Nanobody substitutions at the surface of a Flavobacterium TfoX/Sxy protein

The target is a TfoX/Sxy family protein from Flavobacterium, or possibly one domain of it, and the binder is a 119-residue nanobody.

Target sequence: MAYNESVMDRLREAFLDVGTEFSEKKMFGGVCVMVDDKMCICTKTEKDSGHDRLLCRISDQDYERELENPEVTPMGHGKSVMRNFVYVDETGFKTKNQLERWVKMCLEYNPLAKKSKT

Starting nanobody: QVQLQESGGGLVQAGGSLRLSCAASGSISSIFATGWYRQAPGKLRELVAAINVYGNTNYADSVKGRFTISRDNAKNTVYLQMNSLKAEDTAVYYCNANRLSGLRLTKYWGQGTQVTVSS

A model of the two together, with the target as the first chain:
């Protein structure tokens, strides 16, 4: 299983409150919420651990600040990272308020994000 | 509750320049991003440039290096400086503002200003 449906339901509920059009797309081994045809936020279940994670696309300022948080890791591996993309461990979005904070940061970045060609 | 007024459009020869302005009024304190979109006849509306409250910017590949978005916070105005204009830049240009209140995202649009580039 690539993602936890319960986490995705929490994302759906949050995006209904947002009030703009969004869609869902299977990407990055999970499910992503798309806003303006750009990846906004995704969830996936790590194959080895079974832990749920968010993949968040956030501003330069939020990225630099949030990487100091032990629940947050950069996306990418080896010699390069994907700037503005972070994974959030499930302890970082356990409550409604925590999830909504991540959703808000992703919404604030989305107008600046480039469209994916995928 | 937010009004956007575009100005600065017009007819210009290829290779020329124009500066678009977008003045915002009303309940503007929670606007977090402002940008320019354009739509040519028979085409989908596309992002041209966006700027956030921190000054971070994004440009469409087709305009990168020719267009510059900037912000004057004192006047609540966002500008699009368009240099080295090409016929392909002919479109109606729309100002867009994005406002967040809690999680509620509201998008505001101006009426549009025509840019026509003659060869």
């Amino acid at each position: 299983m690539a993602y936890n449906e319960s986490v995705m339901d929490r994302l759906r509920e949050a995006f209904l409150d947002v009030g703009t059009e969004f869609s869902e797309k299977k990407m990055f081994g999970g499910v992503c919420v798309m806003v303006d045809d750009k990846m906004c936020i995704c969830t996936k279940t790590e194959k080895d651990s079974g832990h749920d994670r968010l993949l968040c696309r956030i501003s330069d300022q939020d990225y630099e600040r949030e990487l100091e948080n032990p629940e947050v890791t950069p996306m990418g591996h080896g010699k390069s990272v994907m700037r503005n993309f972070v994974y959030v461990d499930e302890t970082g979005f356990k409550t409604k308020n925590q999830l909504e904070r991540w959703v808000k940061m992703c919404l604030e970045y989305n107008p600046l994000a480039k469209k994916s060609k995928t | 509750q937010v009004q956007l007024q575009e100005s600065g459009g017009g007819l210009v020869q290829a290779g020329g320049s124009l500066r678009l302005s977008c003045a915002a009024s009303g309940s503007i304190s929670s606007i977090f991003a402002t940008g320019w979109y354009r739509q040519a006849p028979g085409k989908l509306r596309e992002l041209v440039a966006a700027i956030n409250v921190y000054g971070n910017t994004n440009y469409a590949d087709s305009v990168k290096g020719r267009f510059t978005i900037s912000r004057d916070n004192a006047k609540n105005t966002v500008y699009l400086q368009m240099n080295s204009l090409k016929a392909e830049d002919t479109a109606v240009y729309y100002c867009n503002a994005n406002r967040l209140s809690g999680l509620r995202l509201t998008k505001y649009w101006g009426q549009g200003t025509q840019v026509t580039v003659s060869s």

The site is mostly helical. It takes in the target's Ala14 to Val18, a face running from Glu100 to Leu112, and Gln61 and Asp62, with loop residues such as Asp36 and Lys114 alongside. At the start, the nanobody's CDR3 lies across Val18 and its neighbours, CDR1 meets the area around Pro111, and CDR2 reaches Gln61 and Leu112. Numbering is sequential along each chain, not by an antibody scheme.

All structures and changes in binding here are computed, with nothing measured in the lab. Each variant is compared with the baseline, the best design up to that point.

1. The outcome of A50E + L105W is a large predicted loss of binding, with no reliable placement of the nanobody. In the baseline, CDR2 Ala50 grazes the target's Pro111 and Leu112, while CDR3 Leu105 rests against target Val18 and Thr20 and makes a main-chain hydrogen bond with Val18. A charge beside nonpolar residues could be costly, as could a bulky indole at that hydrogen bond, but the pair cannot be separated.

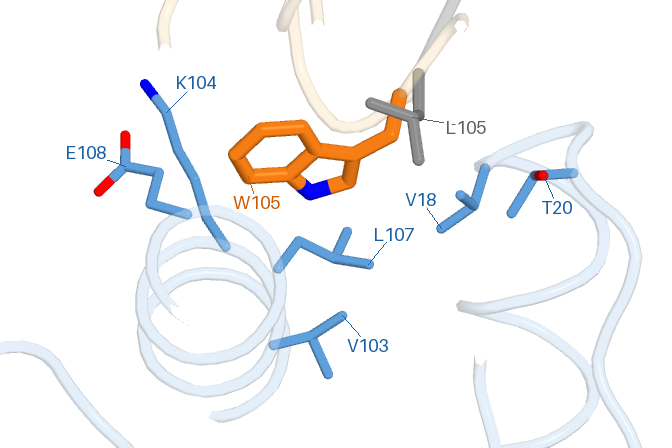
L105W laid onto the earlier pose near target Val18, Thr20 and Leu107, with the old side chain gray, the new one orange and target residues blue. Dashes in these pictures mark polar contacts in a single prediction; some don't hold up in repeat predictions, and the text doesn't count them.

2. Against the baseline, L103H likely loses on binding by a wide margin, and the computed pose is unreliable. CDR3 Leu103 sits among the target's Ala14, Asp17, Glu100, Val103 and Lys104. That patch offers small hydrophobic groups and the aliphatic stems of charged residues, which a polar imidazole probably covers poorly.

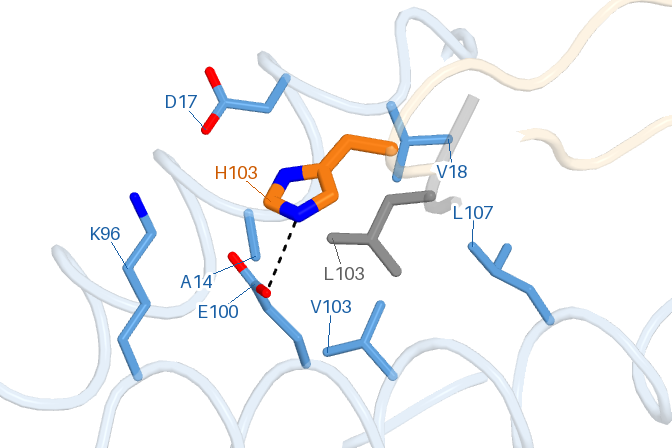
L103H beside target Ala14, Asp17, Glu100 and Val103.

3. N58Y + L105F appears strongly detrimental to predicted binding, again leaving no trustworthy pose. CDR2 Asn58 normally touches target Leu112 and hydrogen-bonds to its backbone, and Leu105 lies against target Val18 and Thr20. Both variants with an aromatic residue at 105 fare badly, which hints at limited room, although each carries a second substitution.

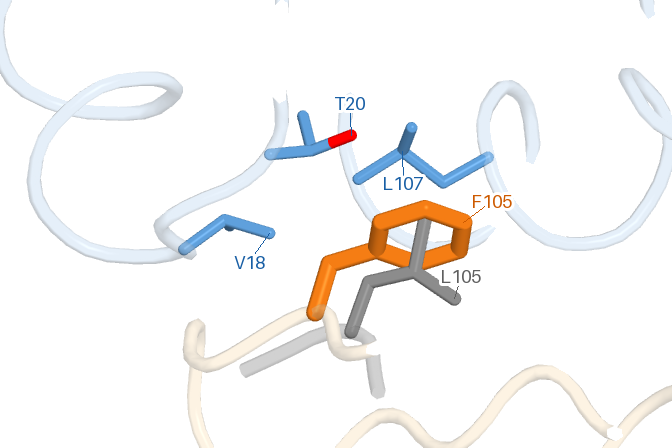
L105F beside target Val18, Thr20 and Leu107.

4. The outcome of L103F is a predicted gain in binding, and it becomes the baseline. Phe103 keeps the contacts with target Ala14, Asp17, Glu100 and Val103, and exchanges Lys104 for Val18. A broad nonpolar ring seems to cover this patch better. The gain comes even though the nanobody's Asp61 loses its salt bridge to target Lys114, Leu100 leaves target Leu107, and Leu105 leaves target Thr20.

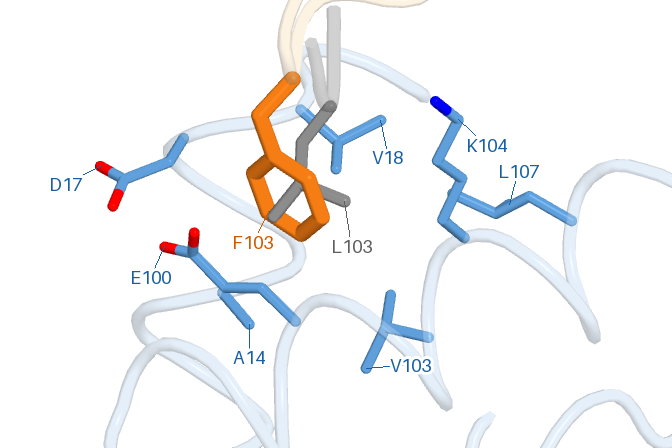
L103F among target Ala14, Asp17, Val18, Glu100 and Val103.

5. Against the baseline, N52Q is predicted to lose heavily on binding, and the nanobody cannot be placed with confidence. CDR2 Asn52 lies against target Leu112. Glutamine keeps the amide and adds only a methylene, so I suspect that side-chain length matters here, though there is no dependable structure to show why.

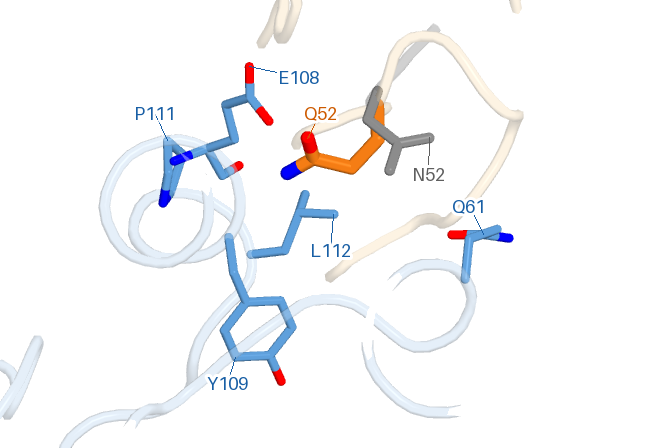
N52Q laid onto the earlier pose near target Gln61, Pro111 and Leu112.

6. L100F appears highly beneficial to predicted binding and is carried forward. Leu100 in CDR3 touches target Lys104 and Glu108; phenylalanine keeps both and also reaches Val18 and Leu107. The larger ring now spans two helical segments of the target and shares Val18 with the nanobody's Phe103, plausibly making one continuous hydrophobic contact.

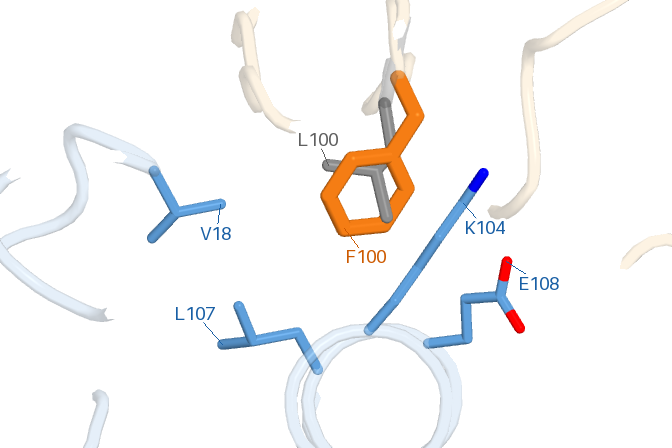
L100F among target Val18, Lys104, Leu107 and Glu108.

7. The outcome of N58G is no real change in predicted binding, so the baseline stands. At this stage Asn58 hydrogen-bonds to the backbone of target Pro111 and Ala113 and leans on Leu112, whereas glycine only brushes Leu112. Those bonds may be worth little because water can satisfy the same groups.

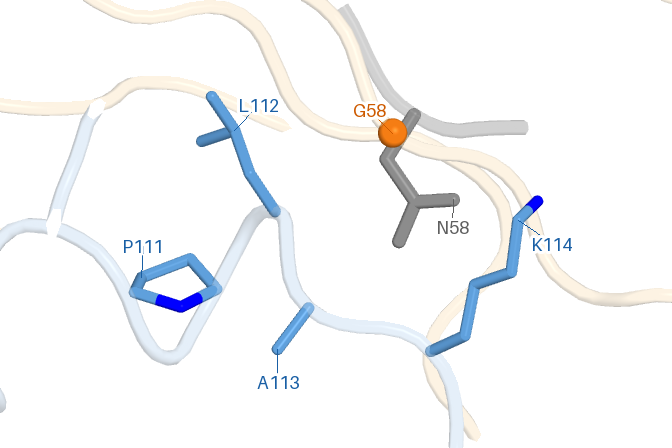
N58G near target Pro111, Leu112, Ala113 and Lys114.

8. Against the baseline, N52D + V53K is predicted to win on binding, and both CDR2 substitutions are kept. Asp52 touches target Leu112 as asparagine did, while Lys53 forms a salt bridge with target Glu108 where valine had no consistent partner. The nanobody's Tyr54 also settles against target Ser59 and Asp62, hydrogen-bonding to the latter, and its Arg104 loses a hydrogen bond to the backbone of target Asp17. This variant alone cannot apportion the credit.

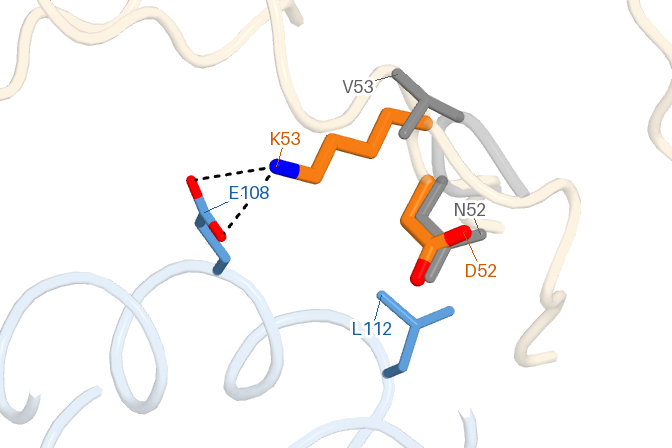
N52D + V53K beside target Glu108 and Leu112.

9. T57D + F103Q appears detrimental to predicted binding. CDR2 position 57 only skims target Leu112 with either side chain, but Gln103 retains just Glu100 from the target patch that phenylalanine covered. The nanobody's Phe100 lets go of target Val18, which Leu105 picks up, and Asn56 and Asn58 lose contacts around target Pro111 and Leu112. The missing ring is the likelier cause, though Asp57 may contribute.

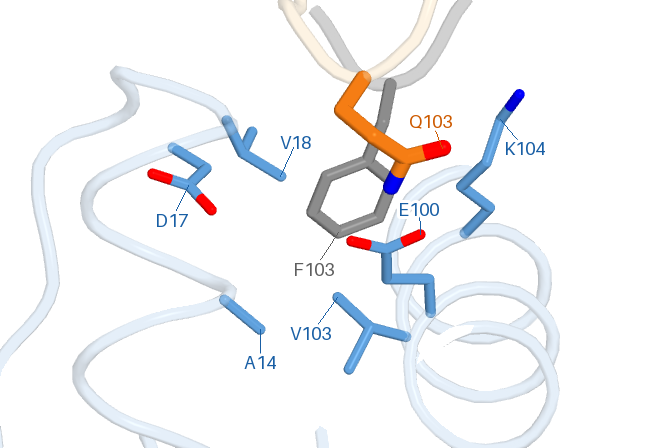
F103Q near target Ala14, Asp17, Val18, Glu100 and Val103.

10. The outcome of N58G, now on the baseline containing Asp52 and Lys53, is no real change in predicted binding. Glycine gives up hydrogen bonds to target Lys114 and the Pro111 backbone, along with most of the contact with Leu112, which the nanobody's Asn56 also leaves. Asn58 stays, but it looks dispensable in both backgrounds.

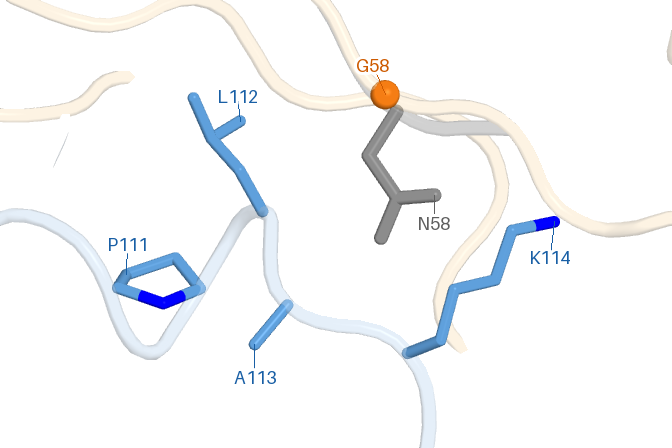
N58G beside target Pro111, Leu112 and Lys114.

11. Against the baseline, F103H likely loses on binding in the prediction. His103 touches only target Glu100, abandoning Ala14, Asp17, Val18 and Val103, and the nanobody's Phe100 again parts from Val18. A flat ring is apparently not enough: the patch seems to want a hydrophobic one, which may also help position Phe100.

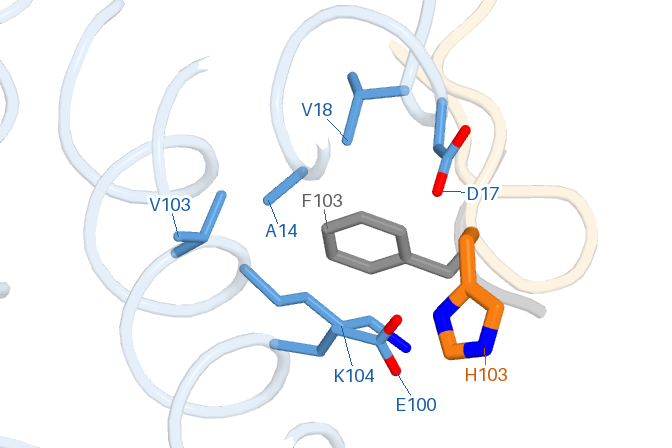
F103H near target Ala14, Asp17, Val18, Glu100 and Val103.

12. K53A appears inconsequential for predicted binding, and Lys53 is retained. Alanine removes the salt bridge to target Glu108, and the nanobody's Tyr54 loses its contacts with target Ser59 and Asp62. These are the very interactions gained in variant 8, so that improvement may owe more to Asp52, although its unchanged contact with target Leu112 does not explain how.

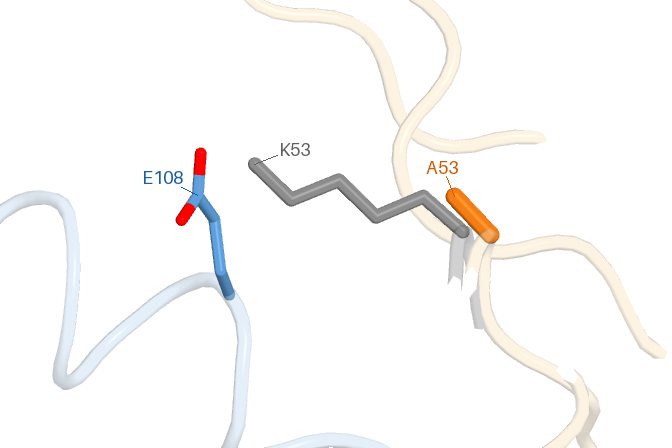
K53A opposite target Glu108.

13. The outcome of F103V is a predicted loss of binding. Val103 on the nanobody reaches target Asp17 and Glu100 but falls short of the target's Ala14, Val18 and Val103. The nanobody's Phe100 also comes off Val18, and Leu105 touches it instead. Since valine is nonpolar, the position probably needs size as well as hydrophobicity.

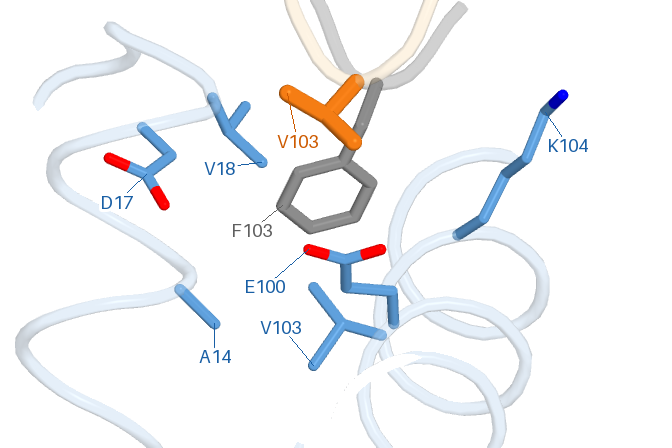
F103V near target Ala14, Asp17, Val18, Glu100 and Val103.

14. Against the baseline, N58I is predicted to tie on binding and is not adopted. Isoleucine lies against target Leu112 and Lys114 without asparagine's hydrogen bonds, and the nanobody's Asn56 loses touch with Leu112. With glycine, asparagine and isoleucine performing alike, position 58 seems to add little through either polar or nonpolar contact.

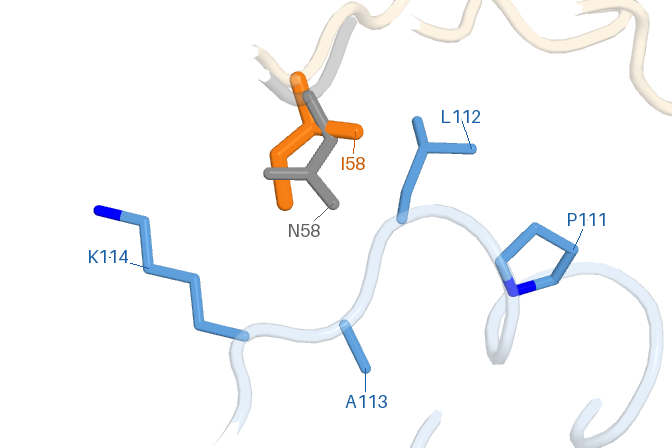
N58I beside target Pro111, Leu112 and Lys114.

15. F32L + Y59W appears strongly detrimental to predicted binding. In CDR1, Leu32 still meets target Glu108 as phenylalanine did, while in CDR2, Trp59 loses tyrosine's glancing contact with target Lys114. The nanobody's Phe100 comes away from Glu108, Asn58 shifts its hydrogen bond from the backbone of target Pro111 to that of Leu112, and framework Lys64 moves away from the like charge of Lys114. These modest rearrangements do not identify the cause.

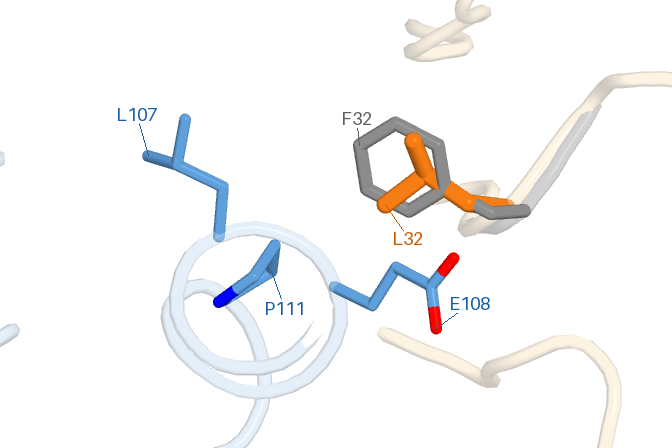
F32L near target Leu107, Glu108 and Pro111.

16. The outcome of F32L alone is a large predicted loss of binding, enough to account for the previous result without Y59W. The contact with target Glu108 persists, while the nanobody's Asn56 leaves target Leu112 and Leu105 leaves target Leu107. That hardly explains so large a drop. My guess is that the Phe32 ring supports the shape of the neighbouring loops.

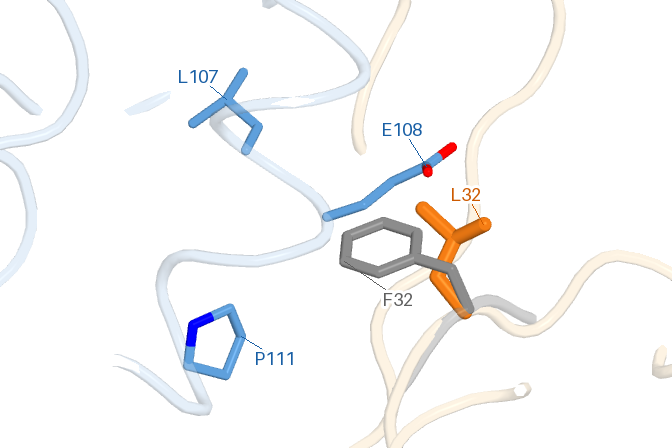
F32L on its own beside target Leu107, Glu108 and Pro111.

17. Against the baseline, D52F + N58Q is expected to lose badly on binding, and the nanobody adopts a different pose. Both positions leave target Leu112, with Phe52 landing on target Glu13 and Leu16, and Gln58 on target Asp17. Given the tolerance seen at 58 and the result of N52Q, bulk at 52 is the stronger suspect, though it is not isolated here.

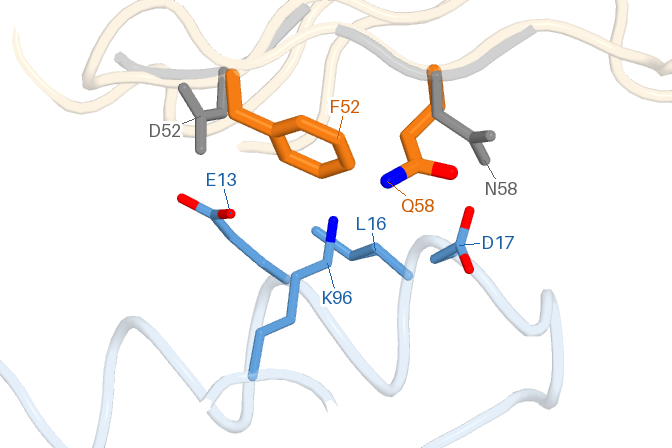
D52F + N58Q with the old binder laid onto the new pose, near target Glu13, Leu16 and Asp17.

18. F100I + F103Y appears detrimental to predicted binding. Ile100 keeps target Val18 and Lys104 but misses Leu107 and Glu108. Tyr103 gains a hydrogen bond to the backbone of target Ala14 and loses contact with target Val103. Elsewhere, the nanobody's Arg104 regains its bond to the target Asp17 backbone, Lys53 nears the like charge of target Lys104, and Tyr54 rests less closely on target Asp62. The new hydrogen bonds seem not to repay the lost nonpolar contact, but either substitution could be responsible.

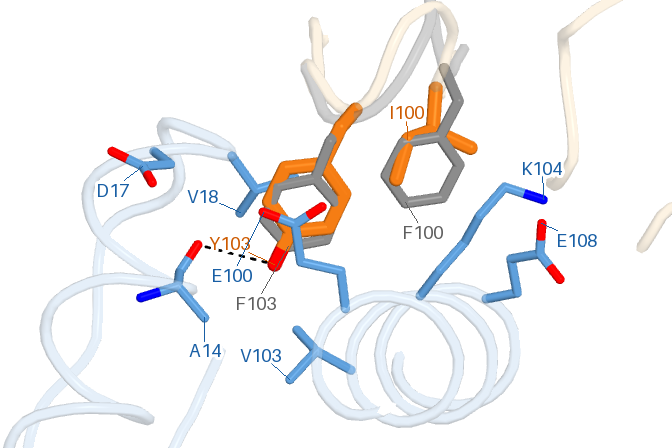
F100I + F103Y among target Ala14, Val18, Val103, Lys104 and Glu108.

The best design is variant 8, which carries N52D + V53K + L100F + L103F. It is predicted to bind far better than the starting nanobody, with a confidently modelled interface.

Final nanobody: QVQLQESGGGLVQAGGSLRLSCAASGSISSIFATGWYRQAPGKLRELVAAIDKYGNTNYADSVKGRFTISRDNAKNTVYLQMNSLKAEDTAVYYCNANRFSGFRLTKYWGQGTQVTVSS

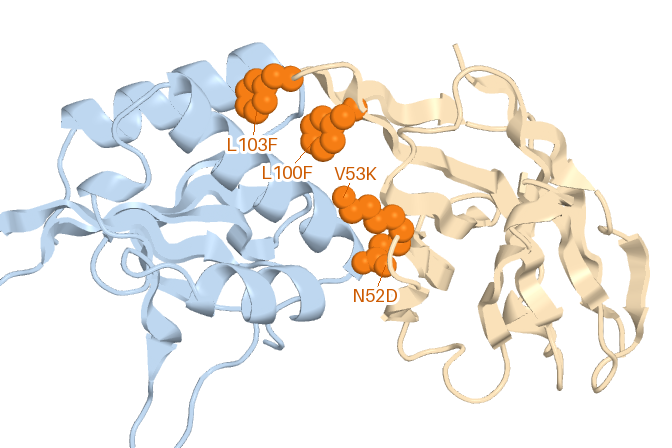
The whole final complex, with the target pale blue, the nanobody pale orange and the side chains that differ from the start as orange spheres.

What the predictions favor against this target is, above all, a pair of large hydrophobic rings in CDR3. Phe100 covers the target's Val18, Lys104, Leu107 and Glu108, and Phe103 covers its Ala14, Asp17, Val18, Glu100 and Val103. Smaller or more polar residues at 103 fare worse. In CDR1, the predictions strongly prefer phenylalanine to leucine at 32, even though its direct contact looks modest.

Beside target Leu112, nanobody position 52 is best kept short, with aspartate in the best design. Positions 53 and 58 allow more freedom, since their salt bridge and hydrogen bonds can go without a clear predicted cost. Leu105, with its main-chain bond to target Val18, and Lys107, paired with target Asp36, persist from the start, though neither is tested alone. The changes to avoid are shrinking the rings at 32 and 103, lengthening 52 and, on weaker evidence from paired substitutions, putting isoleucine at 100 or an aromatic residue at 105.